Side-chain swaps in a minibinder against bacterial thioredoxin

The target was bacterial thioredoxin: MSEIQLTDQNFQAEVLDEKTKPVLVDFWAAWCGPCQVQGPIIEQVAKEIGVKAKVGKLDVDANPQTAMAHGVMSIPTLVIYKNGKPVWRVSGLQQKEAILKELEANLN

The starting minibinder was: DNRSFSPERVKRLFKELRKYGDKQGFKFTKAGAEERLKDKLSDRDLKYLDKLHDVYKKEGSVDRAFNVLMQ

Modelled complex:
Amino acid sequence: MSEIQLTDQNFQAEVLDEKTKPVLVDFWAAWCGPCQVQGPIIEQVAKEIGVKAKVGKLDVDANPQTAMAHGVMSIPTLVIYKNGKPVWRVSGLQQKEAILKELEANLN
Amino acid sequence: DNRSFSPERVKRLFKELRKYGDKQGFKFTKAGAEERLKDKLSDRDLKYLDKLHDVYKKEGSVDRAFNVLMQ
């Protein structure tokens, strides 16, 4: 599954209105060194989880309204949404296996 | 109003920001800093946040950004 570019304009439809599978969101910015390390890991997660979950990224500099509305005060921040609600949230670099475990736990 | 730059206000902003500065593995956003500090600093102090954060993004740390702003 390719990662979705999330924006202030599509976050509602792509994340909050997605009711059939969990959505993993990577909140990031280009100037953030740890985010550059996280990005390839999120790409691997997207490939391995396939169509079972939606995976997207949101640039907090380009999309400040969504970042603020969801309380993103530091980056990288990962959130899993299920039925439009956050069910897992962590800040800082996360390994692929930890992310996959949380996504698998929320597949139904 | 004859003061266009206030080193004392930048110092107060720096003192608060370094409490939440660069932790290993993540960076703070400007919006996050503004929300965290709005009850701790005056609006006049916070006017420097935009500039300090812009330098922070380029320098990688609060300490380095403060040094650049004070030069």
């Amino acid at each position: 599954m390719s990662e979705i570019q999330l924006t202030d304009q599509n976050f509602q439809a792509e994340v909050l209105d997605e009711k059939t599978k969990p959505v993993l969101v990577d909140f990031w910015a280009a100037w953030c060194g740890p985010c550059q390390v996280q990005g390839p890991i999120i790409e691997q997660v997207a490939k391995e989880i396939g169509v079972k979950a939606k995976v997207g990224k949101l640039d907090v500099d380009a999309n400040p309204q969504t970042a603020m509305a969801h309380g993103v005060m530091s980056i990288p921040t990962l959130v899993i949404y299920k039925n439009g609600k956050p069910v897992w949230r962590v800040s800082g670099l996360q390994q692929k296996e930890a992310i996959l475990k949380e996504l698998e736990a929320n597949l139904n | 109003d004859n003061r266009s730059f206030s080193p004392e206000r930048v110092k107060r902003l720096f003192k608060e920001l370094r409490k939440y500065g660069d932790k290993q593995g993540f960076k703070f956003t400007k919006a996050g800093a503004e929300e965290r500090l709005k009850d701790k600093l005056s609006d006049r102090d916070l006017k420097y946040l935009d500039k300090l954060h812009d330098v922070y993004k380029k320098e990688g740390s609060v300490d380095r950004a403060f040094n650049v702003l004070m030069q």

All structures and effects described here were computed by a predictive model, and none was confirmed by experiment.

The first candidate, T29V, was a much poorer predicted binder than the starting design. In the starting complex, the binder's loop residue T29 hydrogen-bonded to the backbone of target V72 and M73, made a main-chain hydrogen bond with M73, and rested against M73 and I75. With valine, the binder could not be placed reliably. Valine is about the size of threonine but has a methyl in place of the hydroxyl, which suggests that the hydroxyl was important for anchoring the loop. The starting design remained the running best.

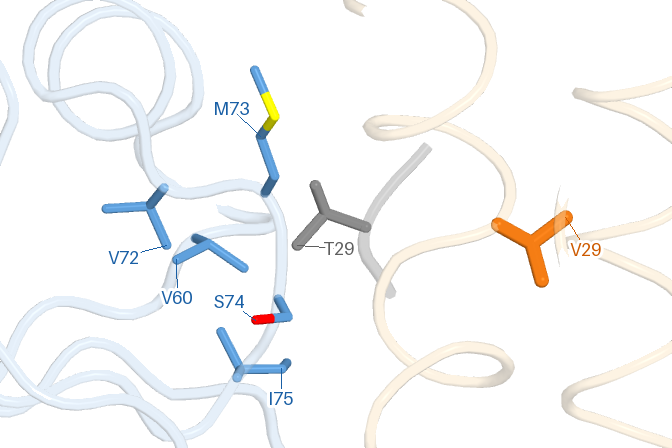
T29V laid onto the earlier pose, with the old side chain in gray, the new one in orange, and target residues including V72, M73 and I75 in blue. Here and below, any dashes link polar atoms that lie close in one sampled model; the text goes by what most predictions agree on, which may be fewer bonds.

T29Y, at the same position, gave a large predicted loss, again without a dependable pose. Tyrosine has a hydroxyl, but carries it at the far end of a rigid ring. It probably could neither reach the backbone of target V72 and M73 as threonine had nor fit the same small space.

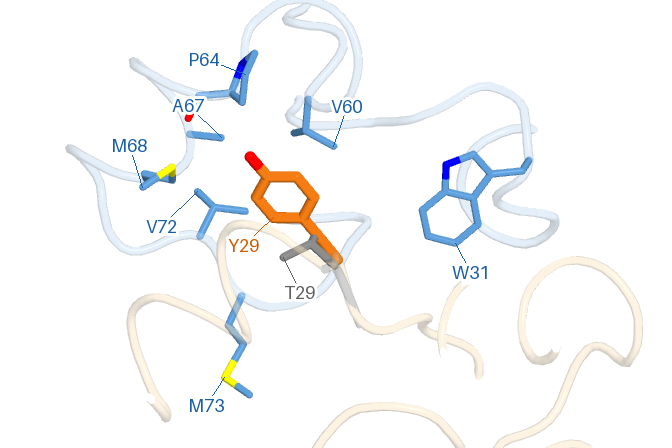
T29Y with target residues including W31, V60, V72 and M73.

The swap A31I had a neutral predicted effect. In the binder's second helix, A31 had only grazed target M68, whereas the larger isoleucine packed against it. The added hydrophobic contact brought no evident benefit, so this edge of the site seemed to matter little, and the swap was not kept.

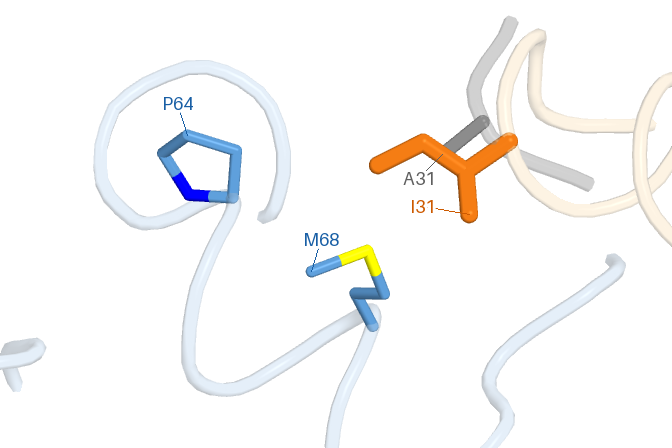
A31I beside target P64 and M68.

For F28H/A31I, the predicted effect was strongly negative. Binder F28, in the loop, had made only glancing contact with target W31, M73 and S74, and A31 with target M68, yet the candidate had no reliable bound arrangement. Because A31I alone had been neutral, F28H was the likely cause. The phenyl ring may have supported the shape of the loop in a way that the smaller, more polar histidine could not.

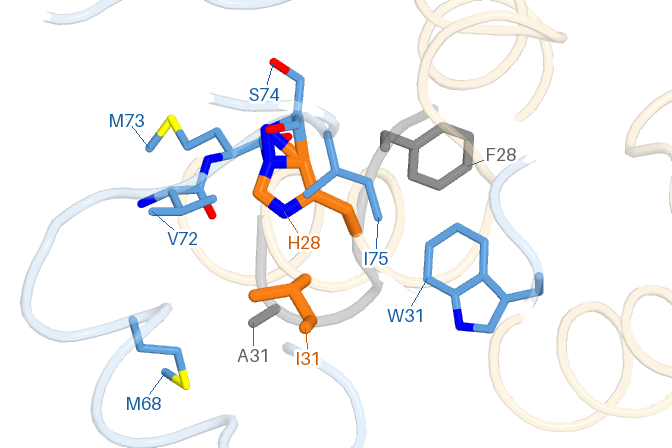
F28H/A31I with target residues including W31, M68, M73 and S74.

F26L/G32N was a far poorer predicted binder. Beforehand, the binder's loop residue F26 lay against target S74 and G92, and binder G32 in the second helix just brushed target M73. Afterwards the placement was too uncertain for contacts to be assigned. Leucine may have fitted the surface less well, or asparagine may have crowded a spot where glycine had left room, but the two effects could not be separated.

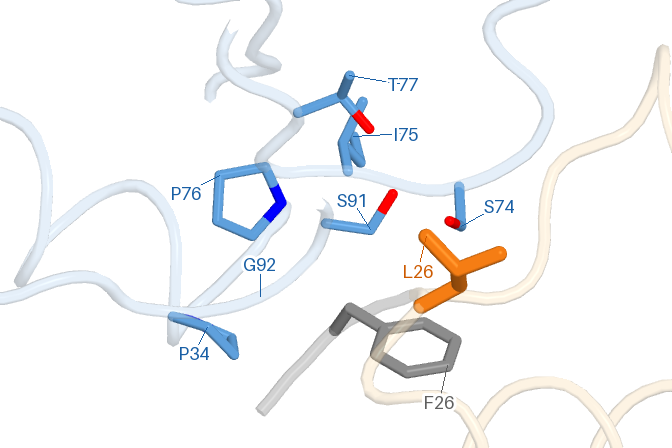
F26L laid onto the earlier pose, near target S74, P76, S91 and G92.

Combining two swaps as T29V/K57V produced a large predicted loss, and no trustworthy complex emerged. Binder K57, in the third helix, had packed against target W31 and formed a salt bridge with target D61, which an uncharged valine cannot do. However, removing the T29 hydroxyl had already been very damaging alone, so this candidate said little about position 57.

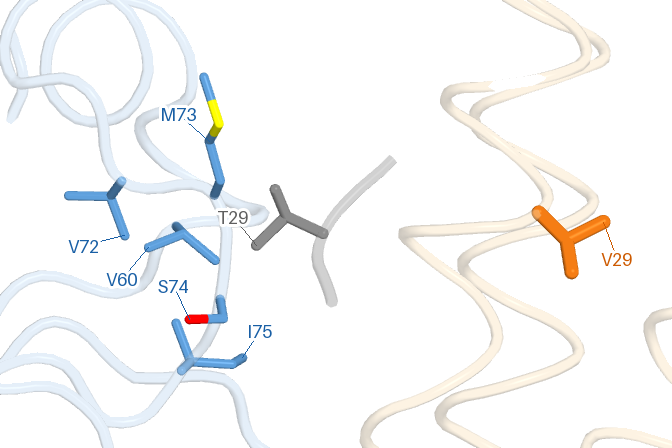
The T29V swap of this pair laid onto the earlier pose, with target V60, V72, M73, S74 and I75.

V55A left predicted binding essentially unchanged. Neither valine nor alanine at this position in the binder's third helix made lasting contact with the target, and alanine is generally well tolerated in helices. The starting design was still the running best.

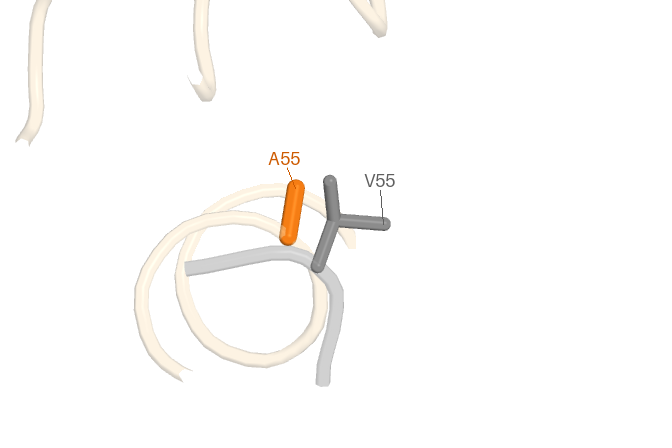
V55A, with no target residue near enough to be drawn.

F26I was a better predicted binder. Where phenylalanine had lain against target S74 and G92, isoleucine lay against S91 and G92. Elsewhere, binder R36 came into contact with target M73, while the salt bridge between binder K57 and target D61 was lost. A compact hydrophobic side chain that branches at its beta carbon may suit the shallow surface formed by serine and glycine, and may also favor an extended loop backbone. This candidate became the running best, and F26I was carried forward.

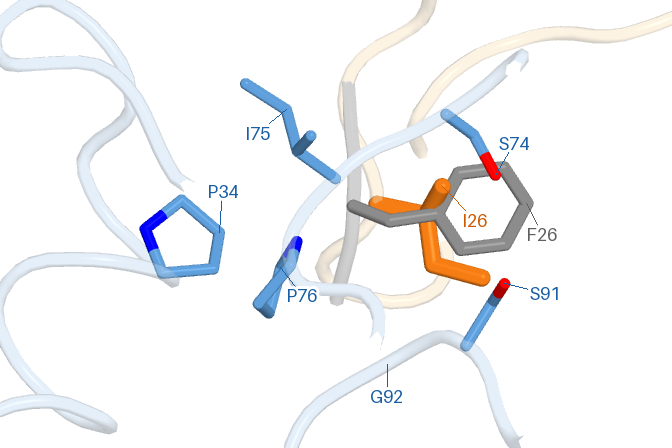
F26I among target P34, S74, I75, P76, S91 and G92.

On that background, F28I/G32V brought a large predicted loss. Binder F28 had been in marginal contact with target W31, M73 and S74, and binder G32 with M73, and the candidate could not be positioned with any certainty. Losing the aromatic ring may have unsettled the loop, and valine may have been too bulky in place of glycine. Neither swap could be blamed individually.

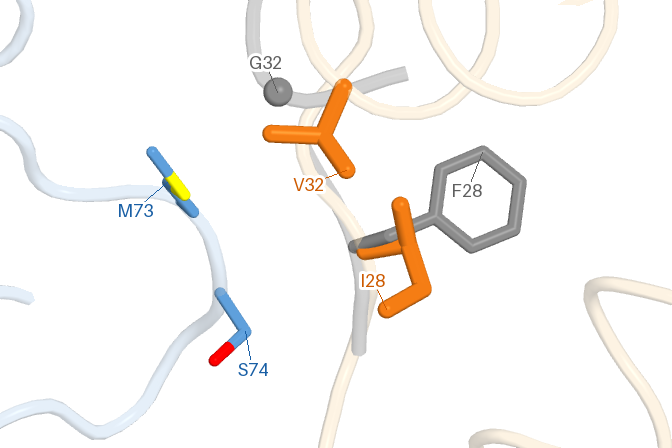
F28I/G32V next to target M73 and S74.

The single swap F28N had a strongly negative predicted effect and left no dependable pose. The faint contacts of binder F28 with target W31, M73 and S74 did not account for so large a change. A plausible reading is that a large aromatic side chain here braced the binding loop, a role that a small polar amide could not fill.

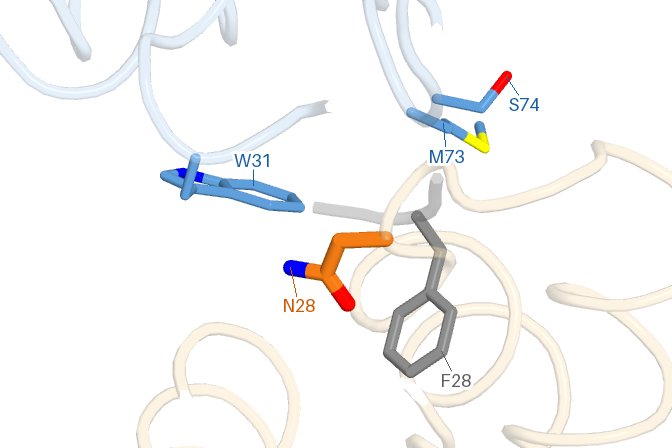
F28N laid onto the earlier pose, with target W31, M73 and S74.

K27R/R36E was a poorer predicted binder than the running best. Arginine at binder loop position 27 preserved the lysine's packing against target W31, C32 and P34, along with its main-chain hydrogen bond to target I75. In the binder's second helix, E36 gave up the contact that R36 had made with target M73, and binder I26 also lost its hold on target S91 and G92. The reduced packing may explain the loss, although it could not be traced to either swap.

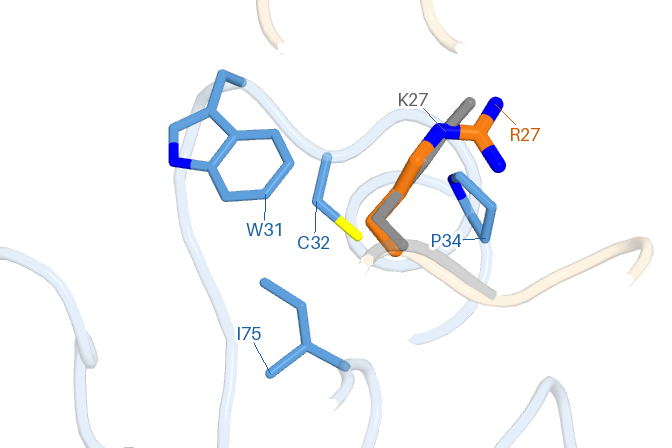
K27R with target W31, C32, P34 and I75.

I26L/K27Y led to a large predicted loss. The contacts did not explain it: binder L26 still met target S91 and G92, and binder Y27 still lay against target W31, C32 and P34 and kept the backbone bond to I75. Binder K57 even regained its salt bridge with target D61. Touching the same residues evidently did not guarantee an equally good fit, and either swap could have been responsible.

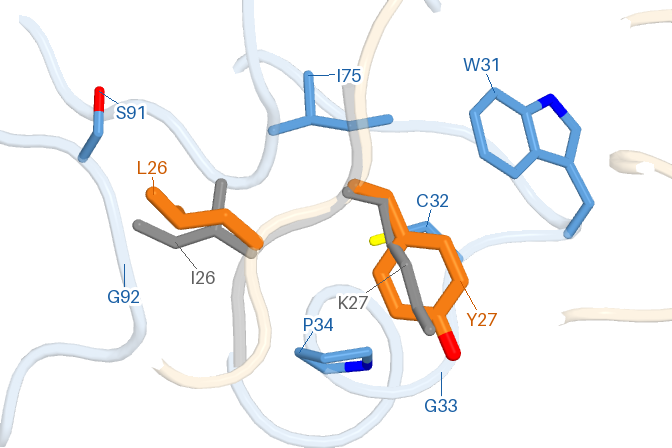
I26L/K27Y with target residues including W31, P34, S91 and G92.

With R3H, there was no appreciable predicted change. This loop position near the binder's N-terminus had no persistent contact with the target as either arginine or histidine, which was consistent with the neutral result. The swap was not retained.

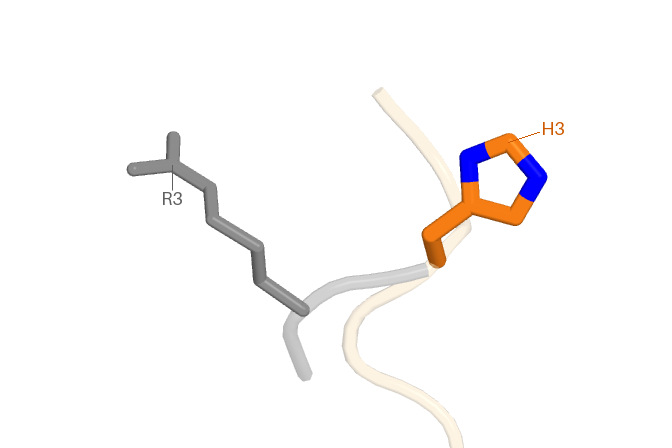
R3H, with the old binder laid onto the new pose and no target residue close enough to show.

The predicted effect of F28V/T29M was strongly negative. In the running best, binder T29 packed against target M73 and hydrogen-bonded to its backbone, while binder F28 skimmed target W31, M73 and S74. The candidate, which had no reliable pose, lacked both the ring and the hydroxyl. Since each position had already proved sensitive alone, either swap might have been enough.

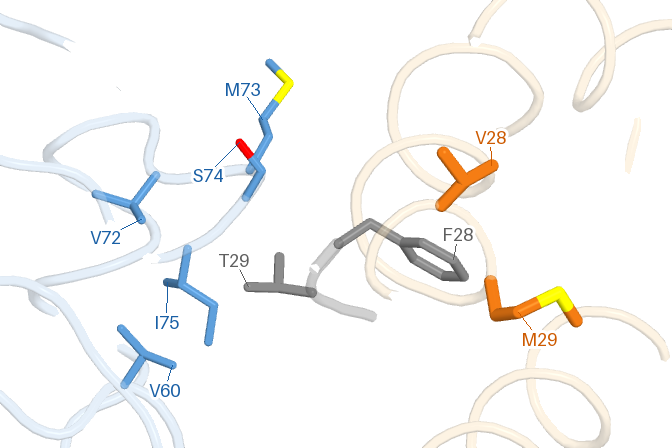
F28V/T29M laid onto the earlier pose, near target V72, M73, S74 and I75.

T29Y, now made in the presence of I26, was a much poorer predicted binder. No credible arrangement replaced the threonine's packing and hydrogen bonds at target M73. The result matched that on the starting design, suggesting that the change at binder position 26 had not relaxed the need for a small hydrogen-bonding residue at 29.

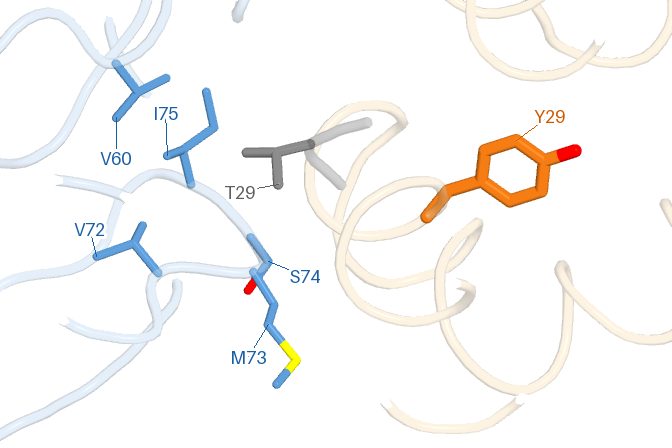
T29Y laid onto the earlier pose, with target V60, V72, M73, S74 and I75.

I26E/T29M resulted in a large predicted loss, and the binder's position on the target became uncertain. Glutamate put a charge where binder I26 had offered a nonpolar surface to target S91 and G92. Methionine removed the hydroxyl that binder T29 had presented to the backbone of target M73. Both changes were plausibly unfavorable, but their shares were unknown.

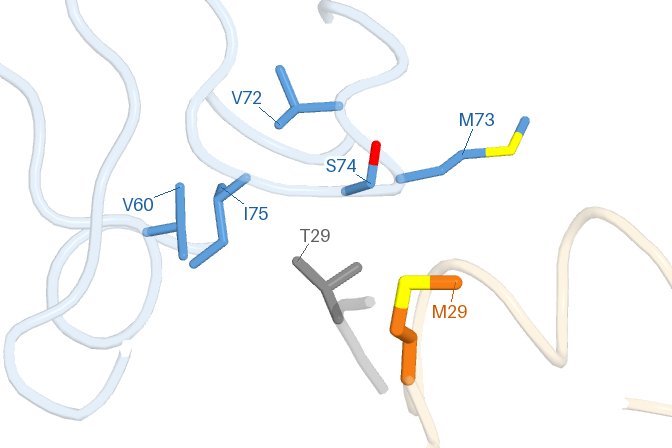
T29M laid onto the earlier pose, beside target residues including V72, M73 and I75.

K19E was a much better predicted binder. Position 19, in the binder's first helix, had no sustained contact with the target before or after, but the interface shifted elsewhere. Binder T29 gained packing against target V72 and a hydrogen bond to its backbone, and binder K57 packed against target D61. Meanwhile, binder I26 lost contact with target G92, as did binder E35 and R36 with target M73. The charge reversal may have acted indirectly, through the binder's fold or its overall electrostatics, although the contacts did not establish a mechanism. This candidate, carrying K19E/F26I, became the running best.

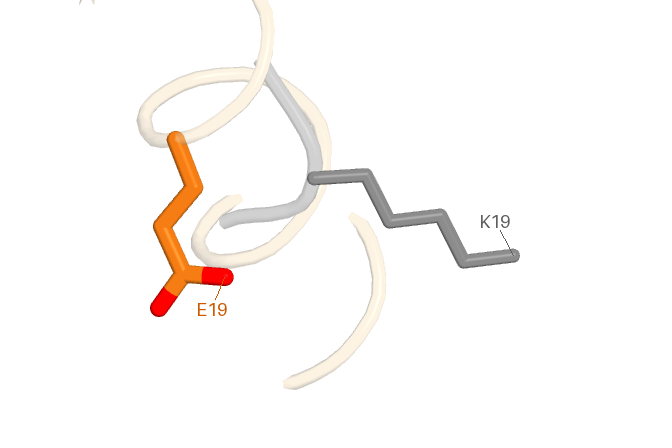
K19E, with the old binder laid onto the new pose and no target residue within drawing range.

Adding R18V/E34K gave a predicted gain. Neither position 18 in the binder's first helix nor position 34 in its second engaged the target consistently, before or after the swaps, so the contacts offered no explanation. An effect on the binder's own structure or charge distribution was possible, and neither swap could be credited alone. Both were carried into the new running best.

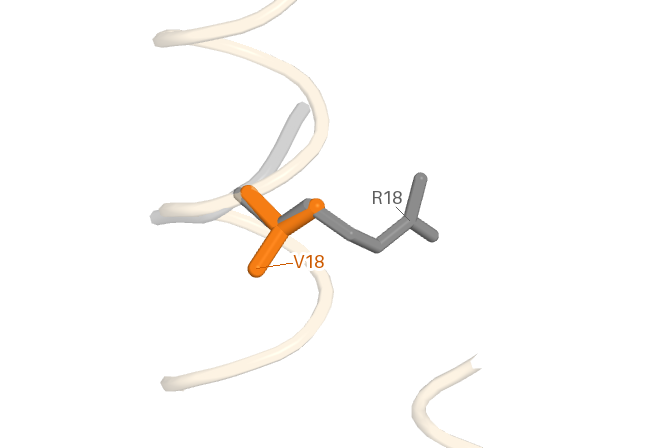
R18V, with no target residue near enough to appear.

F28W made no real difference to predicted binding. Tryptophan packed against target S74, where phenylalanine had only lightly touched target W31, M73 and S74. Its tolerance, set against the losses in candidates with histidine, asparagine, isoleucine or valine here, supported the idea that this binder position needed a large aromatic ring. The running best kept F28.

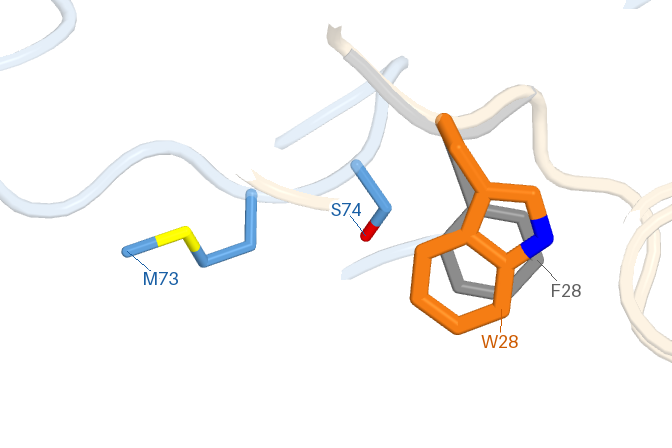
F28W beside target M73 and S74.

The best design overall carried R18V/K19E/F26I/E34K and was a far better predicted binder than the start, with a confidently modelled interface. Its sequence was: DNRSFSPERVKRLFKELVEYGDKQGIKFTKAGAKERLKDKLSDRDLKYLDKLHDVYKKEGSVDRAFNVLMQ

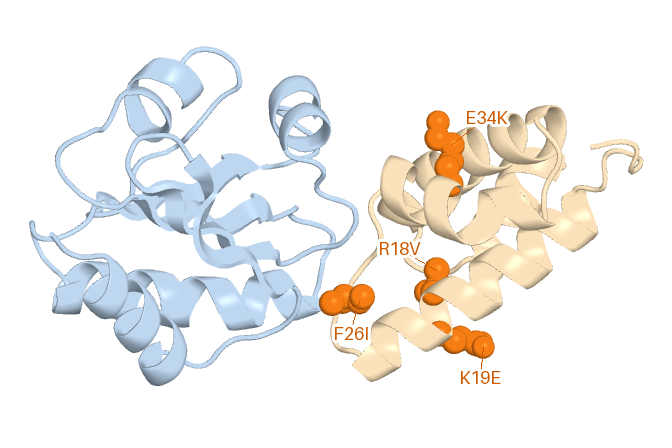
The whole final complex, with the target in pale blue, the binder in pale orange, and side chains that differ from the start as orange spheres.

Taken together, the predictions favored a binder that laid its loop of residues 26 to 29 along the target backbone from V72 to I75, with main-chain hydrogen bonds from binder K27 to target I75 and from binder T29 to target M73. At position 29 they favored threonine, which packed against target V72 and M73 and hydrogen-bonded to their backbone. At 28 they favored a large aromatic residue, phenylalanine or tryptophan, despite its sparse contact with the target. Isoleucine was preferred at 26, where it lay against target S74 and S91 in the best design. Lysine remained the best-supported choice at 27, with its long side chain against target W31, C32 and P34, although alternatives were tested only alongside other swaps. From the third helix, binder H53 and K57 also packed against target W31, and K57 formed a salt bridge with target D61, but neither position was tested in isolation.

The predictions argued against removing the hydroxyl or adding bulk at binder position 29, and against smaller or polar residues at 28. Leucine or glutamate at 26, arginine or tyrosine at 27, replacements for G32 and glutamate at 36 all appeared in poorer predicted binders, but only in paired swaps, so the case against each was weaker. Extra packing against target M68 or S74 brought no predicted benefit by itself. The predictions did favor E19 and the V18/K34 pair in the supporting helices, even though none of these residues made steady contact with the target.